Minibinder edits against a glycosyl hydrolase-related protein

The target is a glycosyl hydrolase-related protein from Actinomycetes.

Target sequence: MAGGYAMNLPLLTVKGGAAAVPDPLVTTDGDAAVIEAIKLADDRSGDVIVRLYESLGGQAATVVRPAFPIASVVETDLLERPIAEVAHDGGGVPLRLRAFQIRTLRIRPCPGLRR

Starting binder sequence: SFEEVLEEFARAIERFESAGGPNAPREDTEFAVEQTKKFLSLAKQAGKSEKLISLIENILSRLEQMLQRAIERQ

The predicted pose of the binder on its target:
Amino acid sequence: MAGGYAMNLPLLTVKGGAAAVPDPLVTTDGDAAVIEAIKLADDRSGDVIVRLYESLGGQAATVVRPAFPIASVVETDLLERPIAEVAHDGGGVPLRLRAFQIRTLRIRPCPGLRR
Amino acid sequence: SFEEVLEEFARAIERFESAGGPNAPREDTEFAVEQTKKFLSLAKQAGKSEKLISLIENILSRLEQMLQRAIERQ
């Protein structure tokens, strides 16, 4: 799954080589939760759609961590229809996943007004 | 409809998890496999993105491995 992200990051020297971890737009904690897709919302709002799933067949807890500050999070279905607001701490979205659960989040970045 | 198949998939996975997930009996695991195949087929017919198709294929592959293990446990 090659992303189209720009790669002008300083090389972090780690075991395994220079290309192991580019600076990603969104990450998750742990190995069970896998981000499947990151895209801009179709309505040109600037919102970021993140689709992830549990990949090992068990329950998992994770935190979805965008590289940008969070103004709001809404969970959607796979058709991007809103379901509910989701709690966040401004930098991360704690989630629990059931086995193979697919979750879709619509994340609104903070506007740049305060900085 | 795609919405109905998505809901059926979600229910099948909930049944699978409630029955033990990776340790679920063969019947519950087979049902999850069957509903995941249906979800995959309809997602392809509806022209869903390659990324979504790949996600469903990964789930199916994992479930099929668990089904093989469930068969071996019998």

None of these binders has been made or assayed, so every structure and binding outcome here is a prediction.

The short version for E17Q is that predicted binding gets worse. In the starting design, binder Glu17 on helix 1 forms a salt bridge with target Arg98 and hydrogen bonds to target Gln59 and the Ala99 backbone. Glutamine has a similar shape but no charge, which suggests that the salt bridge matters, although the variant cannot be placed reliably. The starting design remains the running best.

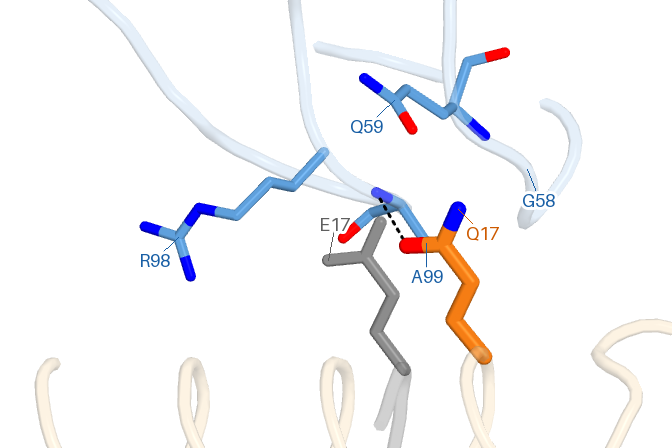
E17Q with target Gly58, Gln59, Arg98 and Ala99, showing the old side chain in gray, the new one in orange and target residues in blue. These views use one predicted model apiece and draw its polar contacts as dashes; only those that persist from model to model count as bonds in the text.

For F39L, the computed binding verdict is neutral. Phe39, on binder helix 2, rests against target Leu78, while the smaller leucine makes no lasting contact. That interaction seems dispensable, perhaps because binder Leu6 and Leu52 also cover Leu78. The edit is not kept.

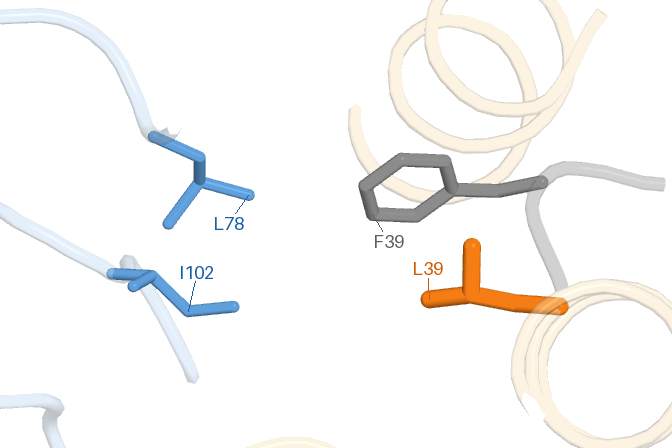
F39L with target Leu78 and Ile102.

Variant I59E has much lower predicted affinity than the running best. Ile59, on binder helix 3, sits in a hydrophobic patch formed by target Tyr53, Phe100 and Ile102. With glutamate, the binder finds no dependable position, probably because burying a charge among these side chains is costly. Isoleucine stays.

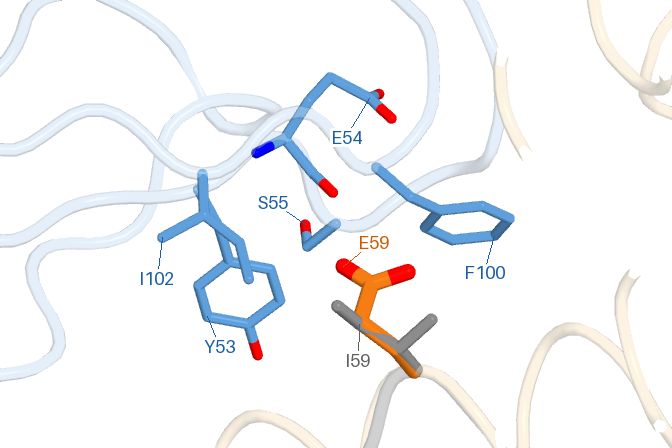
I59E laid onto the earlier design's pose, with target Tyr53, Glu54, Ser55, Phe100 and Ile102.

In terms of modelled binding, I59F is a large step backward from the running best. Phenylalanine is hydrophobic, like the isoleucine that meets target Tyr53, Phe100 and Ile102, yet the binder's placement becomes uncertain. The patch appears to select for shape too, and a rigid ring may not fit where a branched chain does. The edit is dropped.

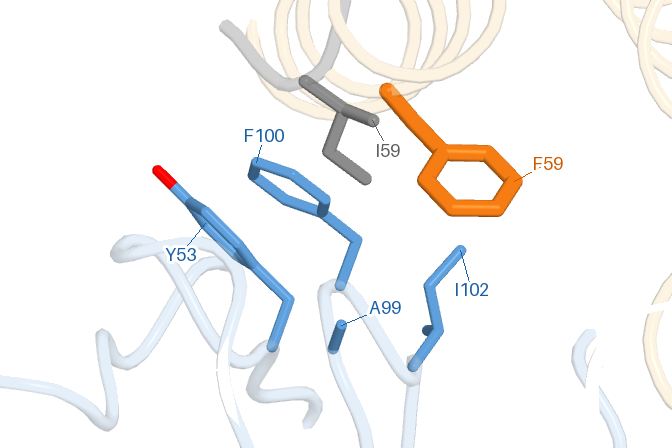
I59F with target Tyr53, Ala99, Phe100 and Ile102.

According to the structural model, F9M/Q65E increases binding to the target. Phe9 on binder helix 1 only grazes target Ile102, and methionine has no persistent contact there. Position 65 on binder helix 3 has none as either glutamine or glutamate. The contacts do not explain the gain, and neither edit can be credited alone. This design becomes the running best.

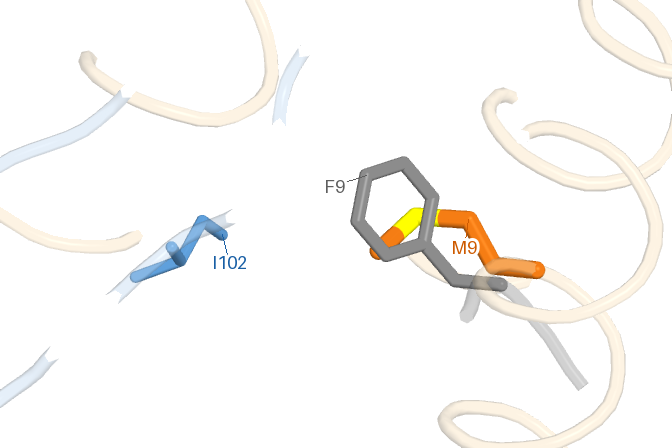
F9M with target Ile102.

The sequence containing E34K is predicted to bind the target more tightly. This edit reverses a charge on binder helix 2, where neither side chain steadily touches the target. An effect on the binder's overall charge or helix stability is possible, but no direct contact accounts for the result. E34K joins F9M/Q65E in the running best.

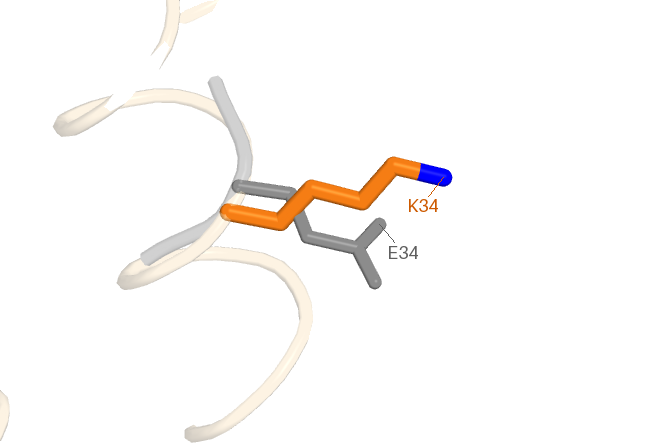
E34K, with no target residue near enough to be drawn.

In short, F16M is expected to weaken binding. Phe16 on binder helix 1 lies against target Phe100, and methionine reaches the same residue. Since the contact survives, the difference may lie in its quality: a flexible thioether chain offers a phenyl ring less flat surface than another ring does. Phe16 is retained.

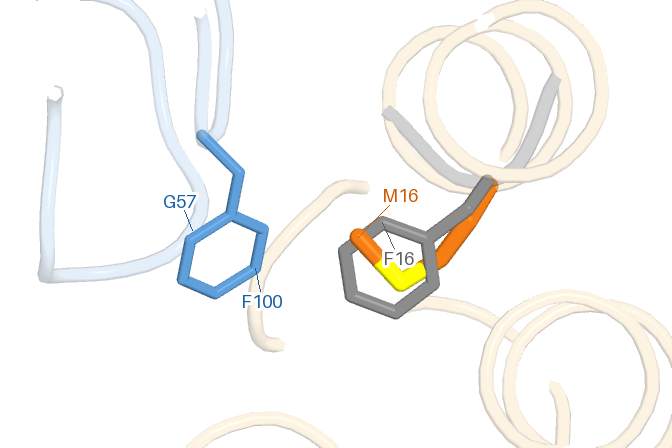
F16M with target Gly57 and Phe100.

For L52Y, the predicted binding verdict is strongly unfavorable. Leu52 on binder helix 3 touches target Leu78, as does the tyrosine, and binder Phe16 picks up a contact with target Gly57. These contacts give no clear reason for the loss. The larger ring and its hydroxyl may simply fit poorly in a space suited to leucine. The running best is unchanged.

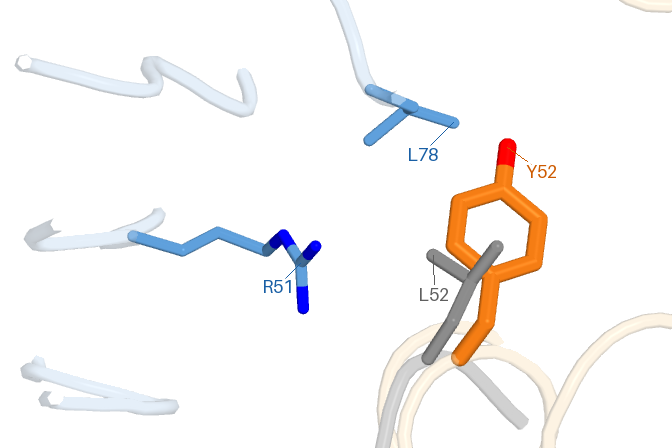
L52Y with target Arg51 and Leu78.

Variant I59Q falls far below the running best in computed affinity. Glutamine replaces the binder isoleucine nestled among target Tyr53, Phe100 and Ile102, and no well-defined complex emerges. Because glutamine is neutral, charge alone cannot explain the sensitivity of this position. Together with I59E and I59F, the result points to a need for both nonpolar character and a particular shape. The edit is discarded.

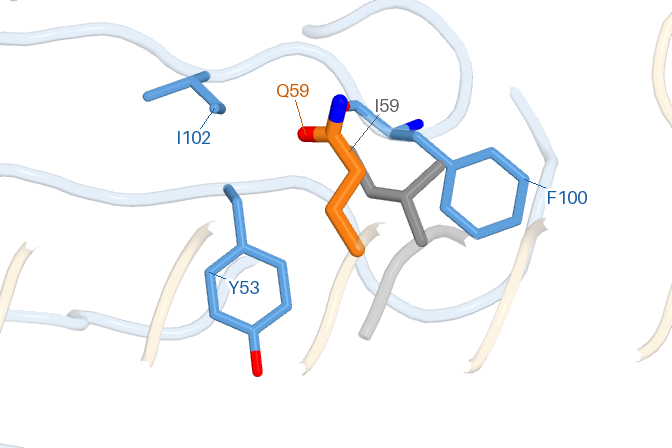
I59Q with target Tyr53, Phe100 and Ile102.

In terms of predicted binding, L55D is a major setback. Leu55 on binder helix 3 lies across the target's strands, touching Glu36, Arg51, Tyr53 and Ile102. The aspartate variant has no trustworthy pose. Although target Arg51 might seem a partner for it, the short carboxylate probably gives up nonpolar packing and may be repelled by target Glu36. Leucine stays.

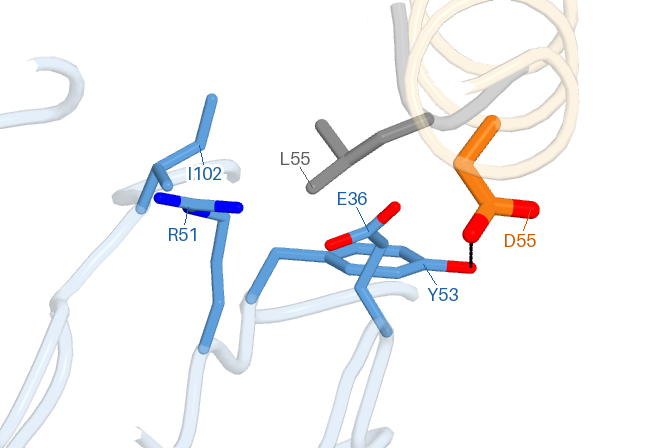
L55D with target Glu36, Arg51, Tyr53 and Ile102.

According to the model, P22Q greatly decreases binding. Pro22, in the loop after binder helix 1, leans on target Gly57. Glutamine holds no steady contact, and the binder adopts a different pose. Proline restricts the backbone, so the loss could reflect a looser loop as well as the missing contact. The edit is not carried forward.

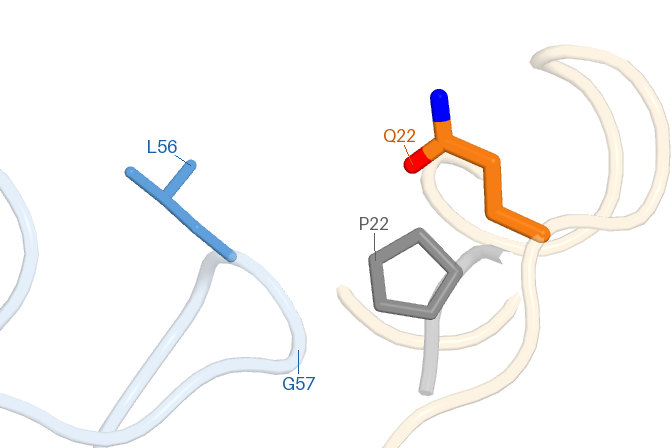
P22Q with target Leu56 and Gly57.

The sequence containing I13N is predicted to bind much more tightly. In the running best, Ile13 on binder helix 1 touches target Ala99 and Phe100, whereas asparagine touches only Phe100. Elsewhere, binder Phe2 gains a contact with target Leu78, and binder Phe16 takes over from Pro22 against target Gly57. A polar residue is a surprising fit beside an aromatic ring, but the smaller side chain may let helix 1 settle more favorably along the target. The running best is now F9M/I13N/E34K/Q65E.

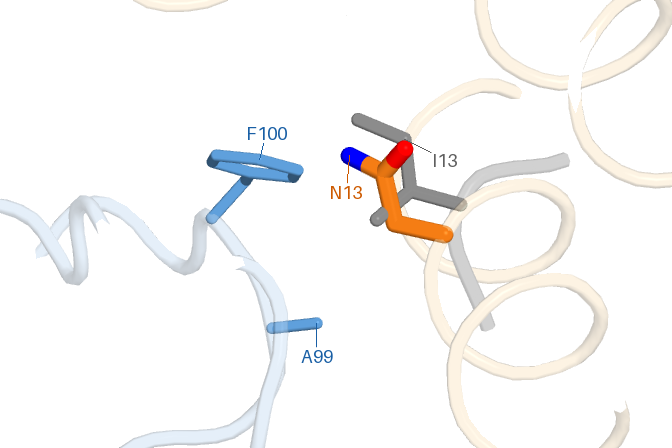
I13N with target Ala99 and Phe100.

The short version for K48Q/R62Y is much worse predicted binding. Lys48, in a binder loop, only brushes target Leu79. Arg62 on binder helix 3 hydrogen bonds to the backbone of target Ser55 and lies against target Phe100. With both replaced, the binder's position is uncertain. Losing the arginine's long reach to the backbone is a plausible cause, but the two edits cannot be separated, and neither is kept.

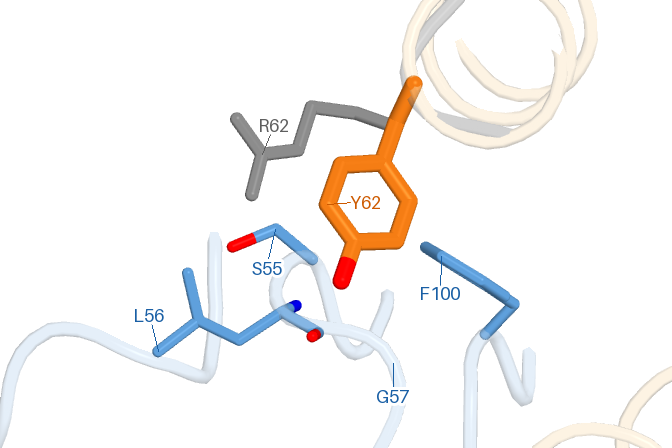
R62Y laid onto the earlier design's pose, with target Ser55, Leu56, Gly57 and Phe100.

For K51H/I59V, the modelled binding verdict is very unfavorable. Lys51 on binder helix 3 makes only glancing contact with target Glu36, Ala37 and Ile38, while binder Ile59 occupies the target's Tyr53, Phe100 and Ile102 patch. The variant cannot be placed with confidence. Valine is one carbon smaller than isoleucine and may underfill the patch, in keeping with the other losses at this position, though the histidine could also be responsible. Both edits are dropped.

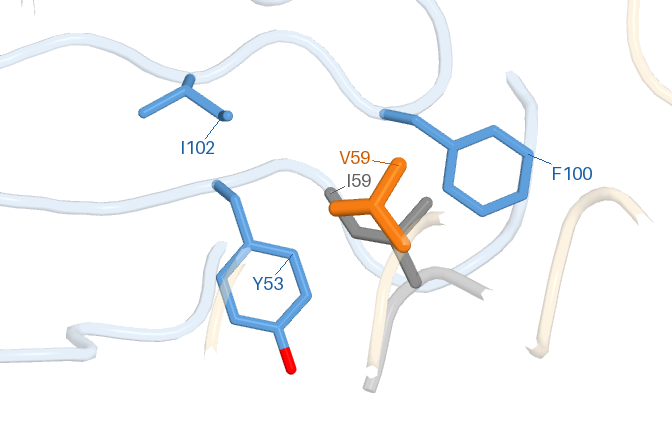
I59V with target Tyr53, Phe100 and Ile102.

Variant F2I/E3Y has far lower expected affinity than the running best. At the start of binder helix 1, Phe2 contacts target Leu78, and Glu3 forms a salt bridge with target Arg81 while sitting near the like charge of target Asp77. Ile2 has no lasting target contact, and Tyr3 lies against target Asp77, Leu79 and Arg81. The new packing and the relief of repulsion apparently fail to make up for what is lost, but the cost cannot be assigned to either edit alone. The running best stands.

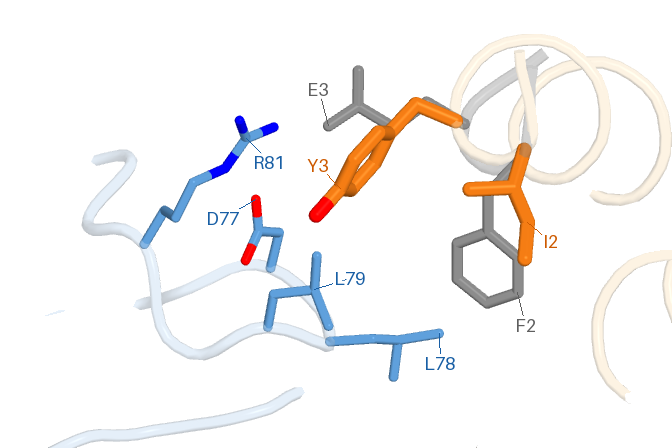
F2I/E3Y with target Asp77, Leu78, Leu79 and Arg81.

In terms of computed binding, E17Y is a long step backward. Binder Tyr17 rests on target Arg98 and hydrogen bonds to the target backbone at Ala99 and Gln101, but the glutamate's salt bridge to Arg98 and hydrogen bond to Gln59 are gone. The pose also shifts. Binder Glu3, Leu6 and Pro22 gain packing against target Arg81, Asp77 and Ala99, respectively, while binder Phe2, Asn13 and Glu14 lose theirs against target Leu78, Phe100 and Arg98. As with E17Q, the likely lesson is that this site prefers a carboxylate, and Glu17 stays.

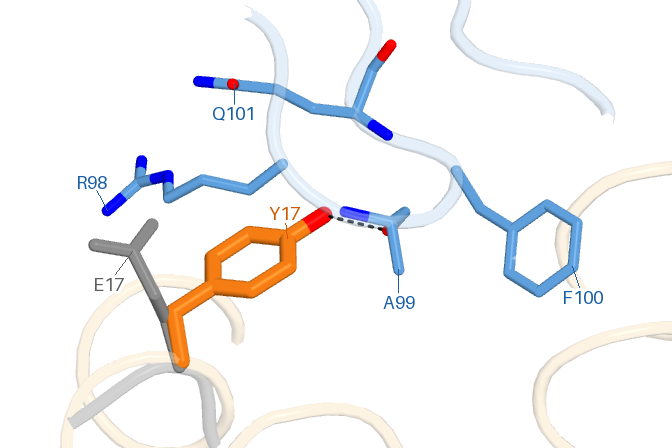
E17Y with target Arg98, Ala99, Phe100 and Gln101, the old binder laid onto the new pose.

According to the structural model, E14D leaves binding about the same. Glu14 on binder helix 1 both lies alongside target Arg98 and forms a salt bridge with it. The shorter aspartate keeps only the salt bridge, which suggests that the extra packing adds little. The running best keeps glutamate.

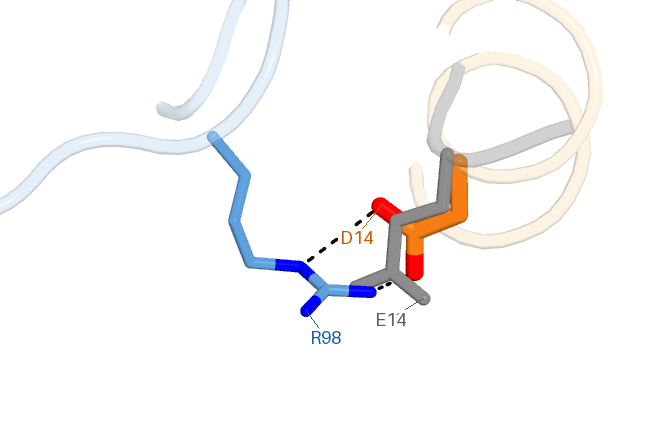
E14D with target Arg98.

The sequence containing N58Y is predicted to bind far more loosely. Asn58 on binder helix 3 just reaches target Tyr53, and with tyrosine in its place the model gives no reliable arrangement. So light a contact does not explain so large a loss, though a bulky ring here might crowd the target and unseat nearby binder Leu55 and Ile59. The edit is not kept.

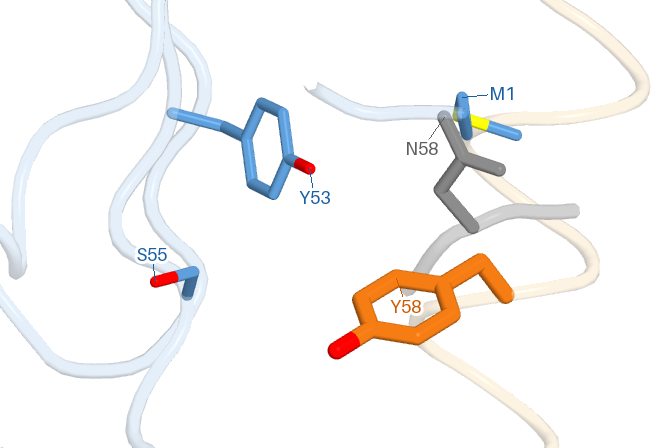
N58Y with target Met1, Tyr53 and Ser55.

The best design overall is F9M/I13N/E34K/Q65E, which has a confidently modelled interface and far better predicted binding than the starting design.

Final binder sequence: SFEEVLEEMARANERFESAGGPNAPREDTEFAVKQTKKFLSLAKQAGKSEKLISLIENILSRLEEMLQRAIERQ

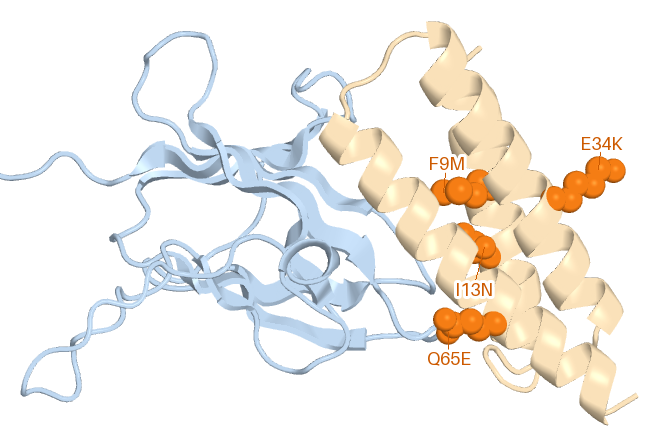
The final complex, with the target in pale blue, the binder in pale orange and the side chains that differ from the start as orange spheres.

The predictions favor a binder that fits aliphatic side chains closely against the target surface around Tyr53, Phe100 and Ile102. On binder helix 3, that means isoleucine at 59, where charged, polar and aromatic replacements all fare badly, and leucine rather than aspartate at 55. Target Phe100 is further surrounded by binder Asn13, Phe16, Arg62, Leu63 and Met66. Position 16 does better with phenylalanine than methionine, and position 13 does much better with asparagine than isoleucine. Binder Phe2, Leu6 and Leu52 cover a second hydrophobic spot at target Leu78.

Among polar contacts, the predictions favor glutamate at binder position 17, facing target Arg98, Gln59 and the Ala99 backbone, while either acidic residue serves at 14. Binder Glu3, paired with target Arg81, and binder Arg62, bonded to the target's Ser55 backbone, look worth keeping, although each is changed only alongside another edit. Binder Pro22 is preferred to glutamine, possibly for the shape it gives the loop. The changes to avoid are aromatic bulk at binder positions 52, 58 and 59, an acidic side chain at 55 or 59, and loss of the charge at 17. Positions with little or no target contact also deserve attention, since F9M/Q65E and E34K improve predicted binding without adding a steady contact.